Q: What are the two sequences?

A: The target is an EthD family reductase from Nitriliruptoria, possibly just one domain of it: MKGRAEPPKNGASVAKLVVLYTKPEDIEGFDEYYRQTHMPLARRIAGARWSLTRITGTPRGGEAPYFLMAQASFDSDEVMQSALMSPEMRETGKDAAQMVQRFGNQATMLLGSDLQ

The starting binder is a nanobody, numbered sequentially rather than by an antibody scheme: QVQLVESGGGLVQPGGSLRLSCAASGFTVSSNIMGWFRQDPGKEREFVAALFPGSSSGAYADSVKGRFTISRDNAKNTLYLQMNNPKPEDTAVYYCARIRLKFGFDPDGPGTYWGQGTQVTVSS

Here is the predicted structure of the unmutated complex.
């Protein structure tokens, strides 16, 4: 029954970088830029496993405070810390700053780890 | 009132060792992202190593991994860089920094505080 590998297999918690974007003024332009320009840069970041979620609303109704959640998972805090100091992360972050300035929205970056 | 004072630079032979120190005042080293960078004349400052709050393991540039070790002494409020097996390409001015990773994760951005630097020369 055993034999299926599970990442990560050690006792370390998966580390997370979470980026929350507010709604841009030009949704179609932002989505095209994000897909065509921004994410290719982000995918070069060593150790990052990306998940992208469009925020579609709240259970209570009304406008959600966010539009897009981008989440990078890393096998450990140490892997994430190395990635945060990498040239690839710096390039991706500079592009994110230029992107939100261009499209009139904001990004909030959060660090965390999975609870066990 | 924030100060970072580097010391321990000098001439070292390839394969030897050297320890750089960075005495901090005006803030607590253990509560901040601390790092070492280096720079050759006419080039951009290059990342060497960083140590995050709550971590005893450093993050390292590939060029120094396995040879250099970053550490801190909380009682002395001091950051260290142990340089083992230095090579001629490690010759540079080394800077201690209190790093502020802002939007864009640029250690050269506003809020990062730099020391004056200390010269390390690895003889060829």
């Amino acid at each position: 029954m055993k034999g299926r590998a599970e990442p990560p297999k050690n006792g370390a918690s998966v580390a997370k970088l979470v980026v929350l974007y507010t709604k841009p003024e030009d949704i179609e332009g932002f989505d095209e830029y994000y897909r065509q320009t921004h994410m290719p840069l982000a995918r070069r970041i060593a150790g990052a496993r990306w998940s992208l979620t469009r925020i579609t609303g709240t259970p209570r109704g009304g406008e959600a405070p966010y539009f897009l959640m981008a989440q990078a998972s890393f096998d450990s805090d140490e892997v994430m810390q190395s990635a945060l100091m990498s040239p690839e992360m710096r390039e991706t972050g500079k592009d994110a700053a230029q992107m939100v300035q261009r499209f009139g929205n904001q990004a909030t970056m959060l660090l965390g780890s999975d609870l066990q | 009132q924030v100060q970072l004072v580097e010391s321990g630079g000098g001439l070292v032979q390839p394969g030897g060792s050297l320890r750089l120190s960075c005495a901090a005042s005006g803030f607590t080293v253990s509560s901040n992202i601390m790092g070492w960078f280096r720079q050759d004349p006419g080039k951009e400052r290059e990342f060497v190593a960083a140590l995050f709050p709550g971590s005893s393991s450093g993050a390292y540039a590939d060029s120094v991994k396995g040879r250099f070790t970053i550490s801190r002494d909380n009682a002395k409020n001091t950051l260290y860089l142990q340089m083992n097996n230095p090579k001629p390409e490690d010759t540079a001015v080394y800077y201690c920094a209190r790093i502020r990773l802002k939007f864009g994760f640029d250690p050269d951005g506003p809020g990062t505080y730099w020391g004056q630097g200390t010269q390390v020369t690895v003889s060829s």

Q: Where is the site?

A: It spans a largely helical stretch of the target from Asp77 to Val100, plus strand residues Ala107 and Met109. The binder meets it with CDR2, CDR3 and framework Phe47. All structures and effects of sequence changes are inferred from predictions, not measured. Each step is compared with the parent sequence, the best design up to then.

Q: Start with A50W and F52Q in CDR2. Ala50 rests on target Met85, and Phe52 on target Gln81, Leu84 and Met85. Which way does binding move?

A: Predicted binding deteriorates, and no reliable pose emerges. Tryptophan may crowd Met85, while glutamine gives up a hydrophobic ring.

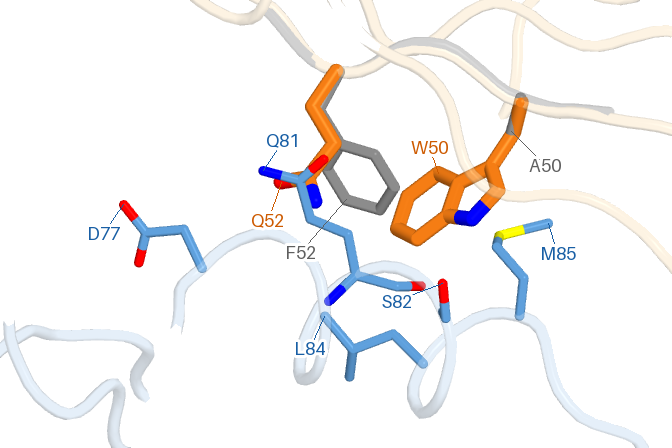
A50W and F52Q laid onto the parent's pose near target Gln81, Leu84 and Met85, with old side chains gray, new ones orange and target residues blue. Only one of the repeated predictions is pictured each time, with dashes for its possible hydrogen bonds; the discussion ignores those that don't recur across predictions.

Q: In CDR3, Ile99 grazes target Met85 and Pro107 grazes target Arg90. True or false: I99G with P107Y would boost affinity.

A: False; predicted affinity drops, and the placement becomes uncertain. Such light contacts explain little, but gaining a glycine and losing a proline could loosen the loop.

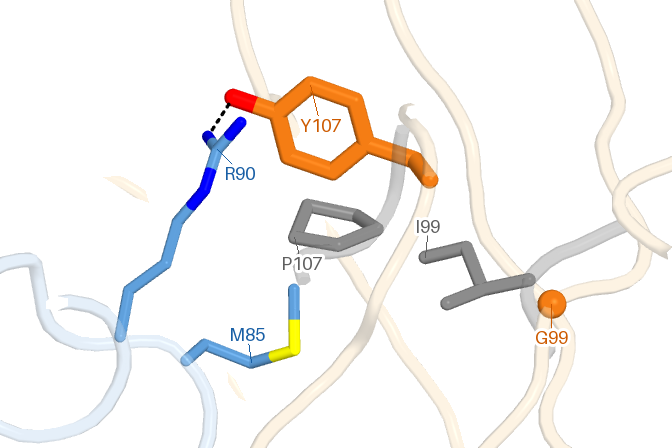
I99G and P107Y with target Met85 and Arg90.

Q: Binder Phe52 covers target Gln81, Leu84 and Met85, and binder Ala59 meets target Gln81 and Ser82. Would F52L with A59S outcompete the parent sequence?

A: No, it is predicted to lose, with no dependable pose. Leucine may cover too little surface, though the more polar serine could also contribute.

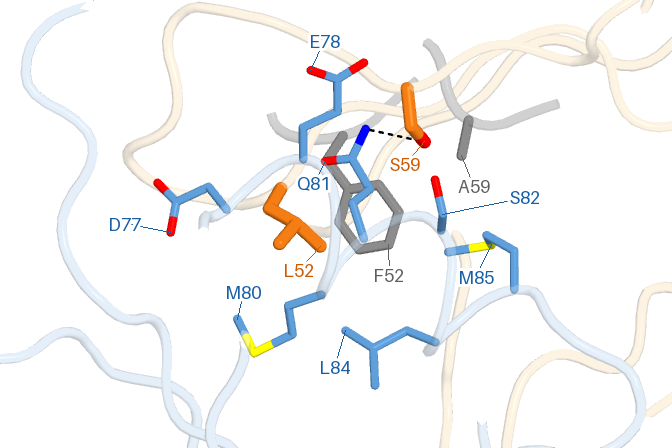
F52L and A59S with target Gln81, Ser82, Leu84 and Met85.

Q: Verdict on F52I with S55L? Besides that same ring, this replaces a CDR2 serine that brushes target Gln81.

A: Detrimental in the prediction, which settles on no clear pose. Branched isoleucine may be a poor substitute for a flat ring, but the changes cannot be separated.

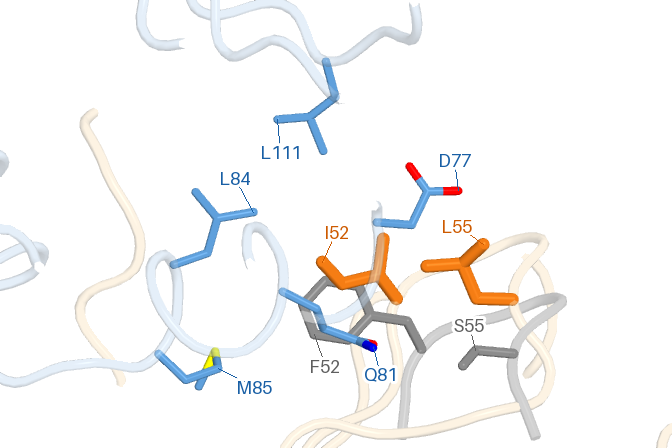
F52I and S55L with target Asp77, Gln81, Leu84 and Met85.

Q: Phe105 in CDR3 sits against target Leu84, Met89 and Met109. Does F105M affect binding?

A: It doesn't appear to; predicted binding is about level, so the parent sequence stays. Methionine keeps target Met89 and Met109 and trades Leu84 for Gly93, apparently an even exchange here.

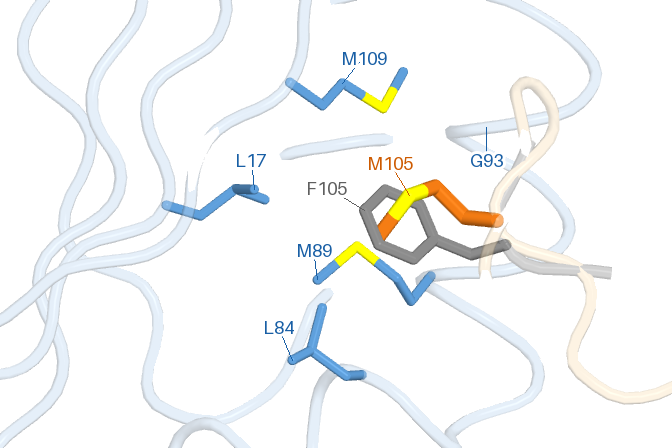
F105M with target Leu84, Met89, Gly93 and Met109.

Q: Which direction for A50F alone, replacing the binder's methyl against target Met85?

A: Downward in the prediction, with no trustworthy pose. As with tryptophan, the likely problem is too little room for a ring.

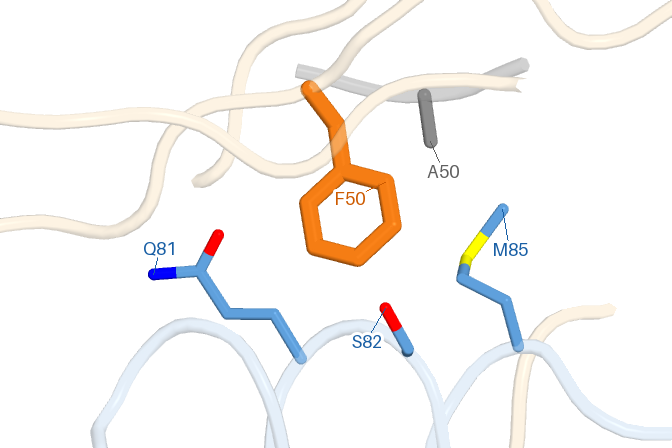
A50F with target Gln81, Ser82 and Met85.

Q: In CDR3, Phe103 contacts target Ala96, Ala97, Val100, Ala107 and Met109, while Asp106 forms a salt bridge with target Lys94. True or false: F103I with D106T raises affinity.

A: False; predicted affinity stays level, and neither change is kept. Isoleucine misses Val100, and threonine touches Lys94 without the charge pairing. Binder Ile99 and Pro107 now press on target Met85, perhaps compensating.

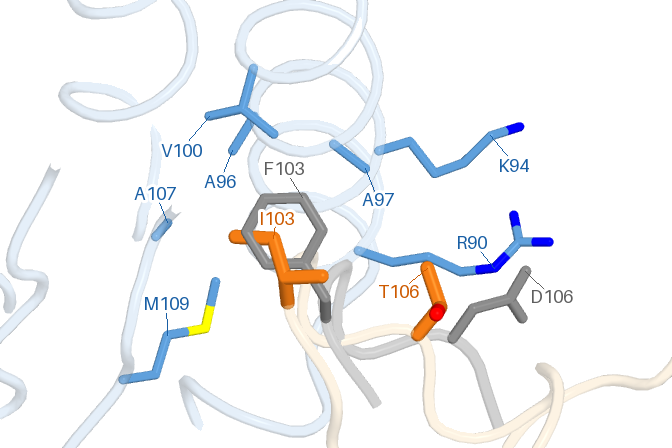
F103I and D106T with target Lys94, Ala96, Ala97, Val100 and Met109.

Q: Would A50V with F103M outcompete the parent sequence? Binder Ala50 touches target Met85, and Phe103 fills the patch from target Ala96 to Met109.

A: Yes, by a large predicted margin, so it becomes the parent sequence. Both new residues keep the old partners, but CDR2 gains hydrogen bonds: Ser55 to target Asp77, and backbone bonds from Phe52 and Ser57 to target Gln81. Flexible methionine, the fuller valine or both may let the binder seat better.

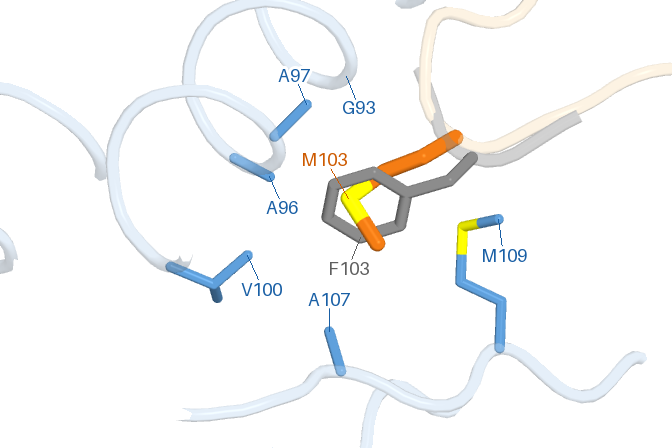
F103M with target Ala96, Ala97, Val100, Ala107 and Met109.

Q: Verdict on N32Y, V50A and M103F? Asn32 in CDR1 has no regular target contact, Val50 touches target Met85, and Met103 occupies the patch around target Ala97.

A: Detrimental, as modelled. Tyr32 makes no lasting contact either, Phe103 misses target Val100 and Met109, and the new CDR2 hydrogen bonds vanish. That supports linking those bonds to the pair just reversed.

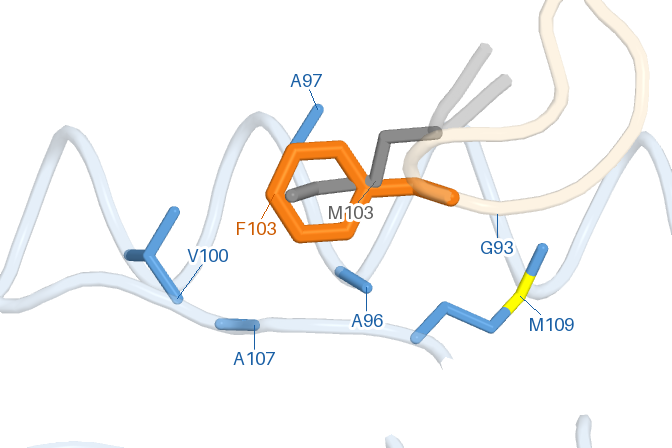
M103F with target Gly93, Ala96, Ala97, Val100 and Met109.

Q: Binder Ser55 hydrogen-bonds to target Asp77. Tell me whether S55V affects binding.

A: It seems to: predicted binding improves, and valine is kept. It lies against Asp77 without the hydrogen bond. Water competes for exposed polar groups, so a compact nonpolar contact may be worth more here.

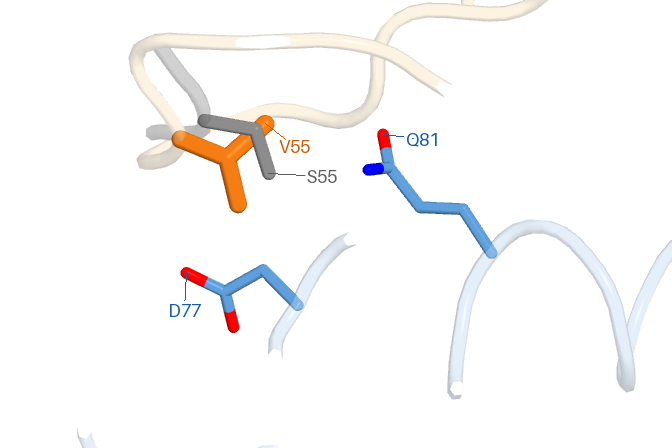
S55V with target Asp77 and Gln81.

Q: Binder Phe105 now reaches target Leu17, Leu84, Met89, Arg90 and Met109. Which way does F105M move binding in this setting?

A: Downward, by the prediction. Methionine retains only Met89 and Met109, and binder Met103 loses target Val100. In this pose the ring apparently fills space that methionine leaves empty.

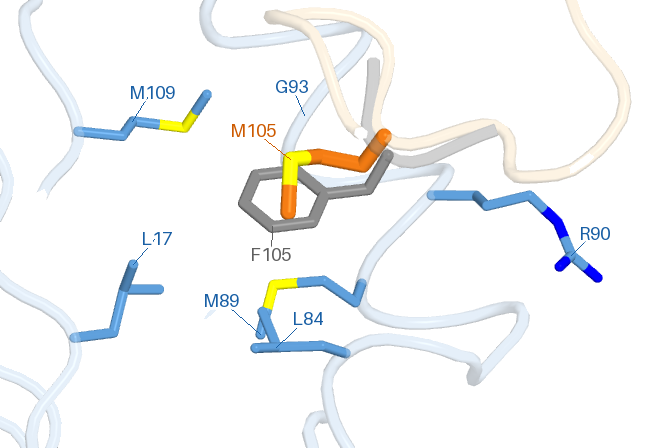
F105M with target Leu17, Leu84, Met89, Arg90 and Met109.

Q: True or false: F105M together with V50A boosts affinity. The ring has those same partners, and binder Val50 touches target Met85.

A: False; predicted affinity falls. Ala50 keeps Met85, which binder Phe52 and Ala59 also reach. But Met105 meets only target Met89, Gly93 and Met109, so the extra CDR2 packing seemingly cannot make up for the ring.

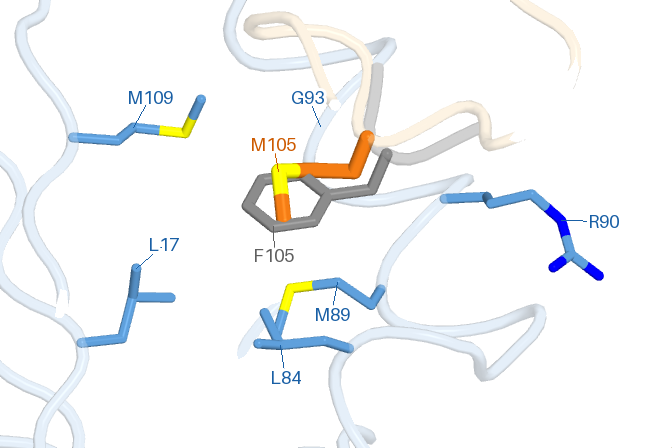
F105M with target Leu84, Met89, Gly93 and Met109.

Q: Would F105V, replacing that ring beside target Leu84, Met89 and Met109, beat the parent sequence?

A: No, it is expected to lose. Valine seems too short to hold any target contact, and binder Met103 slips off target Val100. A new salt bridge from binder Asp106 to target Arg90 does not rescue it.

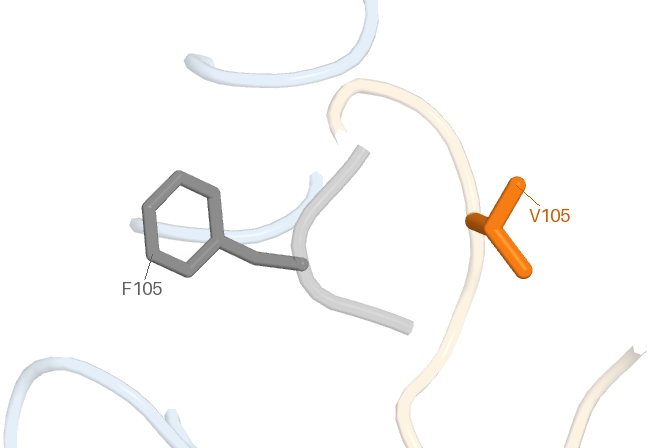
F105V with the old binder laid onto the new pose, and no target residue near enough to draw.

Q: Verdict on M103L with D108A in CDR3? Met103 touches target Ala96, Ala97, Val100, Ala107 and Met109; Asp108 has no consistent partner.

A: Beneficial in the prediction, and both carry forward. Leucine keeps the same partners, Ala108 stays clear of the target, and binder Phe52 gains target Met85. Leucine's lower flexibility or the removed charge could help; the contacts don't say which.

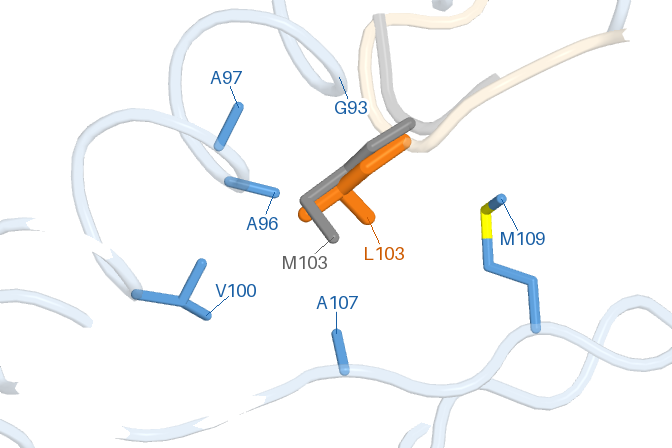
M103L with target Ala96, Ala97, Val100, Ala107 and Met109.

Q: Binder Phe52 now contacts target Met80, Gln81, Leu84, Met85 and Leu111, while Gly58 in CDR2 skims target Glu78 and Gln81. Does F52L with G58R affect binding?

A: It seems to: predicted binding weakens sharply. Leu52 keeps only Gln81, including the backbone hydrogen bond, and binder Leu101 loses Met85. Arg58 hardly engages the target. Lost hydrophobic packing is the likeliest cause.

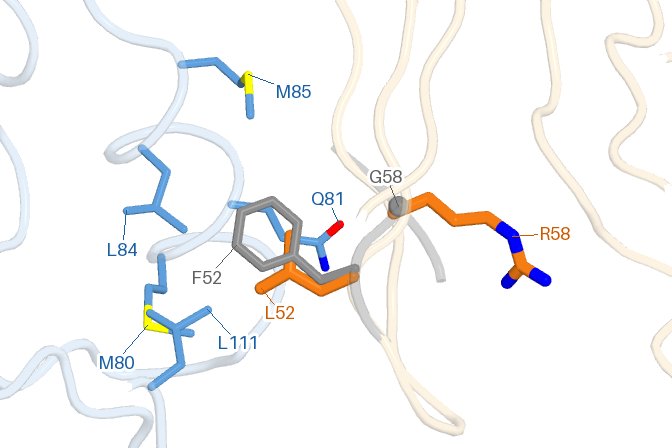
F52L and G58R with target Met80, Gln81, Leu84, Met85 and Leu111.

Q: Which direction for V50A, K102F and F105M? Binder Val50 touches target Met85, Lys102 in CDR3 grazes target Met109, and Phe105 meets target Leu17, Leu84, Met89 and Met109.

A: Upward: predicted binding improves, making this the parent sequence. Met105 holds Leu84, Met89 and Met109 and adds target Gly93. Ala50 keeps Met85, while binder Val55 gains target Glu78 and Ala59 gains Met85. Phe102 only grazes Met109. Since V50A with F105M lost earlier, the difference may come from Phe102 or the inherited Leu103 and Ala108.

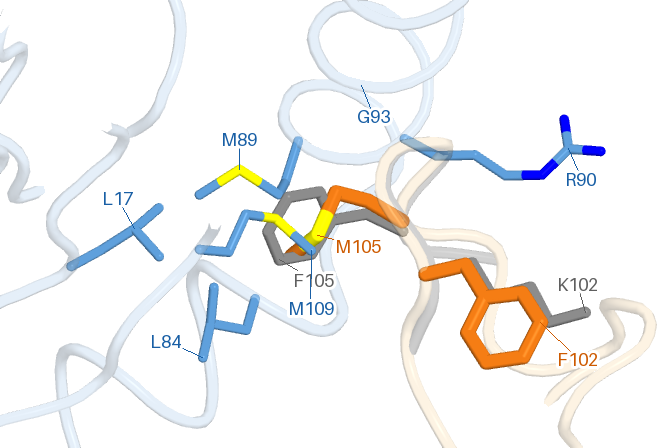
F105M and K102F with target Leu84, Met89, Gly93 and Met109.

Q: Binder Val55 lies on target Asp77, Glu78 and Gln81, and Met105 on target Leu84, Met89, Gly93 and Met109. True or false: V55S with M105F raises affinity.

A: False; computed affinity goes down. Ser55 hydrogen-bonds to Gln81, but binder Ser57 loses its bond there. Phe105 swaps Gly93 for target Leu17, and binder Leu103 loses target Val100. This fits the earlier preference for valine, though either change could contribute.

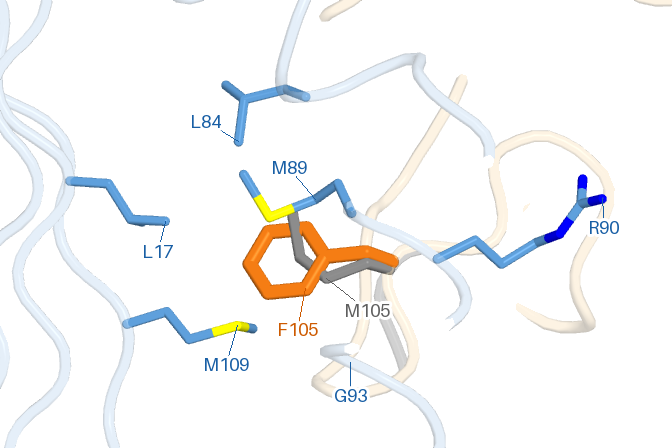
M105F with target Leu17, Leu84, Met89, Gly93 and Met109.

Q: Would F52I, L101N and G104A outcompete the parent sequence? Phe52 covers target Gln81, Leu84 and Met85. In CDR3, Leu101 touches Met85, and Gly104 passes lightly by target Arg90, Gly93, Lys94 and Ala97.

A: No, it is predicted to lose heavily, with no credible pose. The hydrophobic cover over Met85 probably suffers, and alanine may crowd the helix.

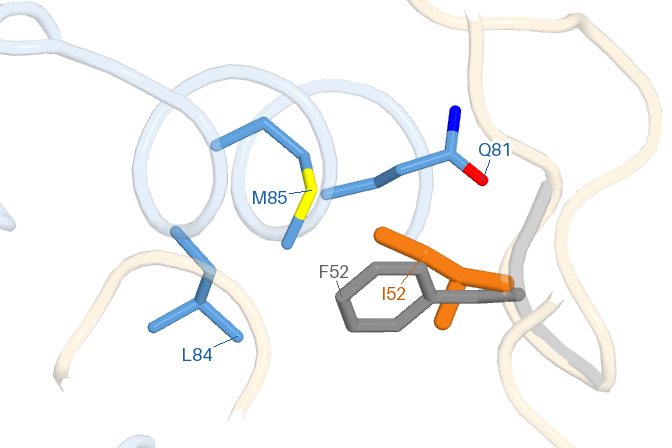
F52I laid onto the parent's pose, with target Gln81, Leu84 and Met85.

Q: Verdict on F52R with S56L? The ring has those same contacts, and Ser56 in CDR2 just brushes target Glu78.

A: Strongly detrimental in the prediction. Arg52 forms a salt bridge with target Asp77 and keeps Gln81, but abandons Leu84 and Met85. Binder Leu101 and Met105 lose those two as well, Asp106 loses its salt bridge to target Arg90, and Leu56 adds little. The new charge pair apparently cannot replace the hydrophobic cluster.

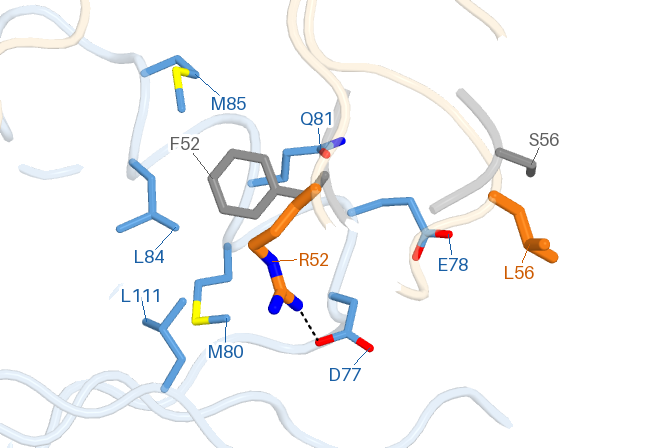
F52R and S56L with target Asp77, Glu78, Gln81, Leu84 and Met85.

Q: Which design is best overall?

A: The one from the V50A, K102F and F105M step, predicted to bind far better than the start, with a confident pose. Its net changes are S55V, K102F, F103L, F105M and D108A: QVQLVESGGGLVQPGGSLRLSCAASGFTVSSNIMGWFRQDPGKEREFVAALFPGVSSGAYADSVKGRFTISRDNAKNTLYLQMNNPKPEDTAVYYCARIRLFLGMDPAGPGTYWGQGTQVTVSS

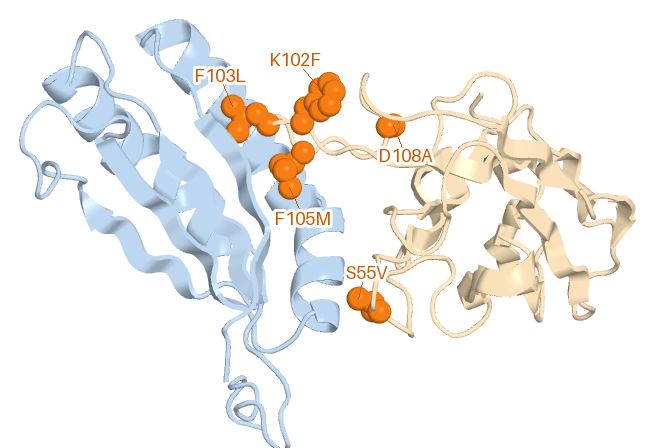
The final complex, target pale blue and binder pale orange, with side chains that differ from the start as orange spheres.

Q: What does this target want from a binder?

A: The predictions favor hydrophobic cover over target Leu84 and Met85. Binder Phe52 is central, and Phe47, Ala50, Ala59, Leu101 and Pro107 join it around Met85. Every variant replacing Phe52 fares worse, though each carries other changes too. Position 50 suits alanine or valine.

In CDR3, they favor leucine or methionine at 103, against the target patch around Ala97 and Val100. Position 105 needs a hydrophobic side chain long enough to reach target Met89 and Met109: phenylalanine or methionine, depending on the surrounding sequence.

At the rim, they favor valine at binder position 55, with CDR2 backbone hydrogen bonds to target Gln81. Binder Asp106 pairs with target Arg90, though its necessity is unproven. The predictions argue against rings at 50, a short side chain at 105, and trading hydrophobic packing for a salt bridge.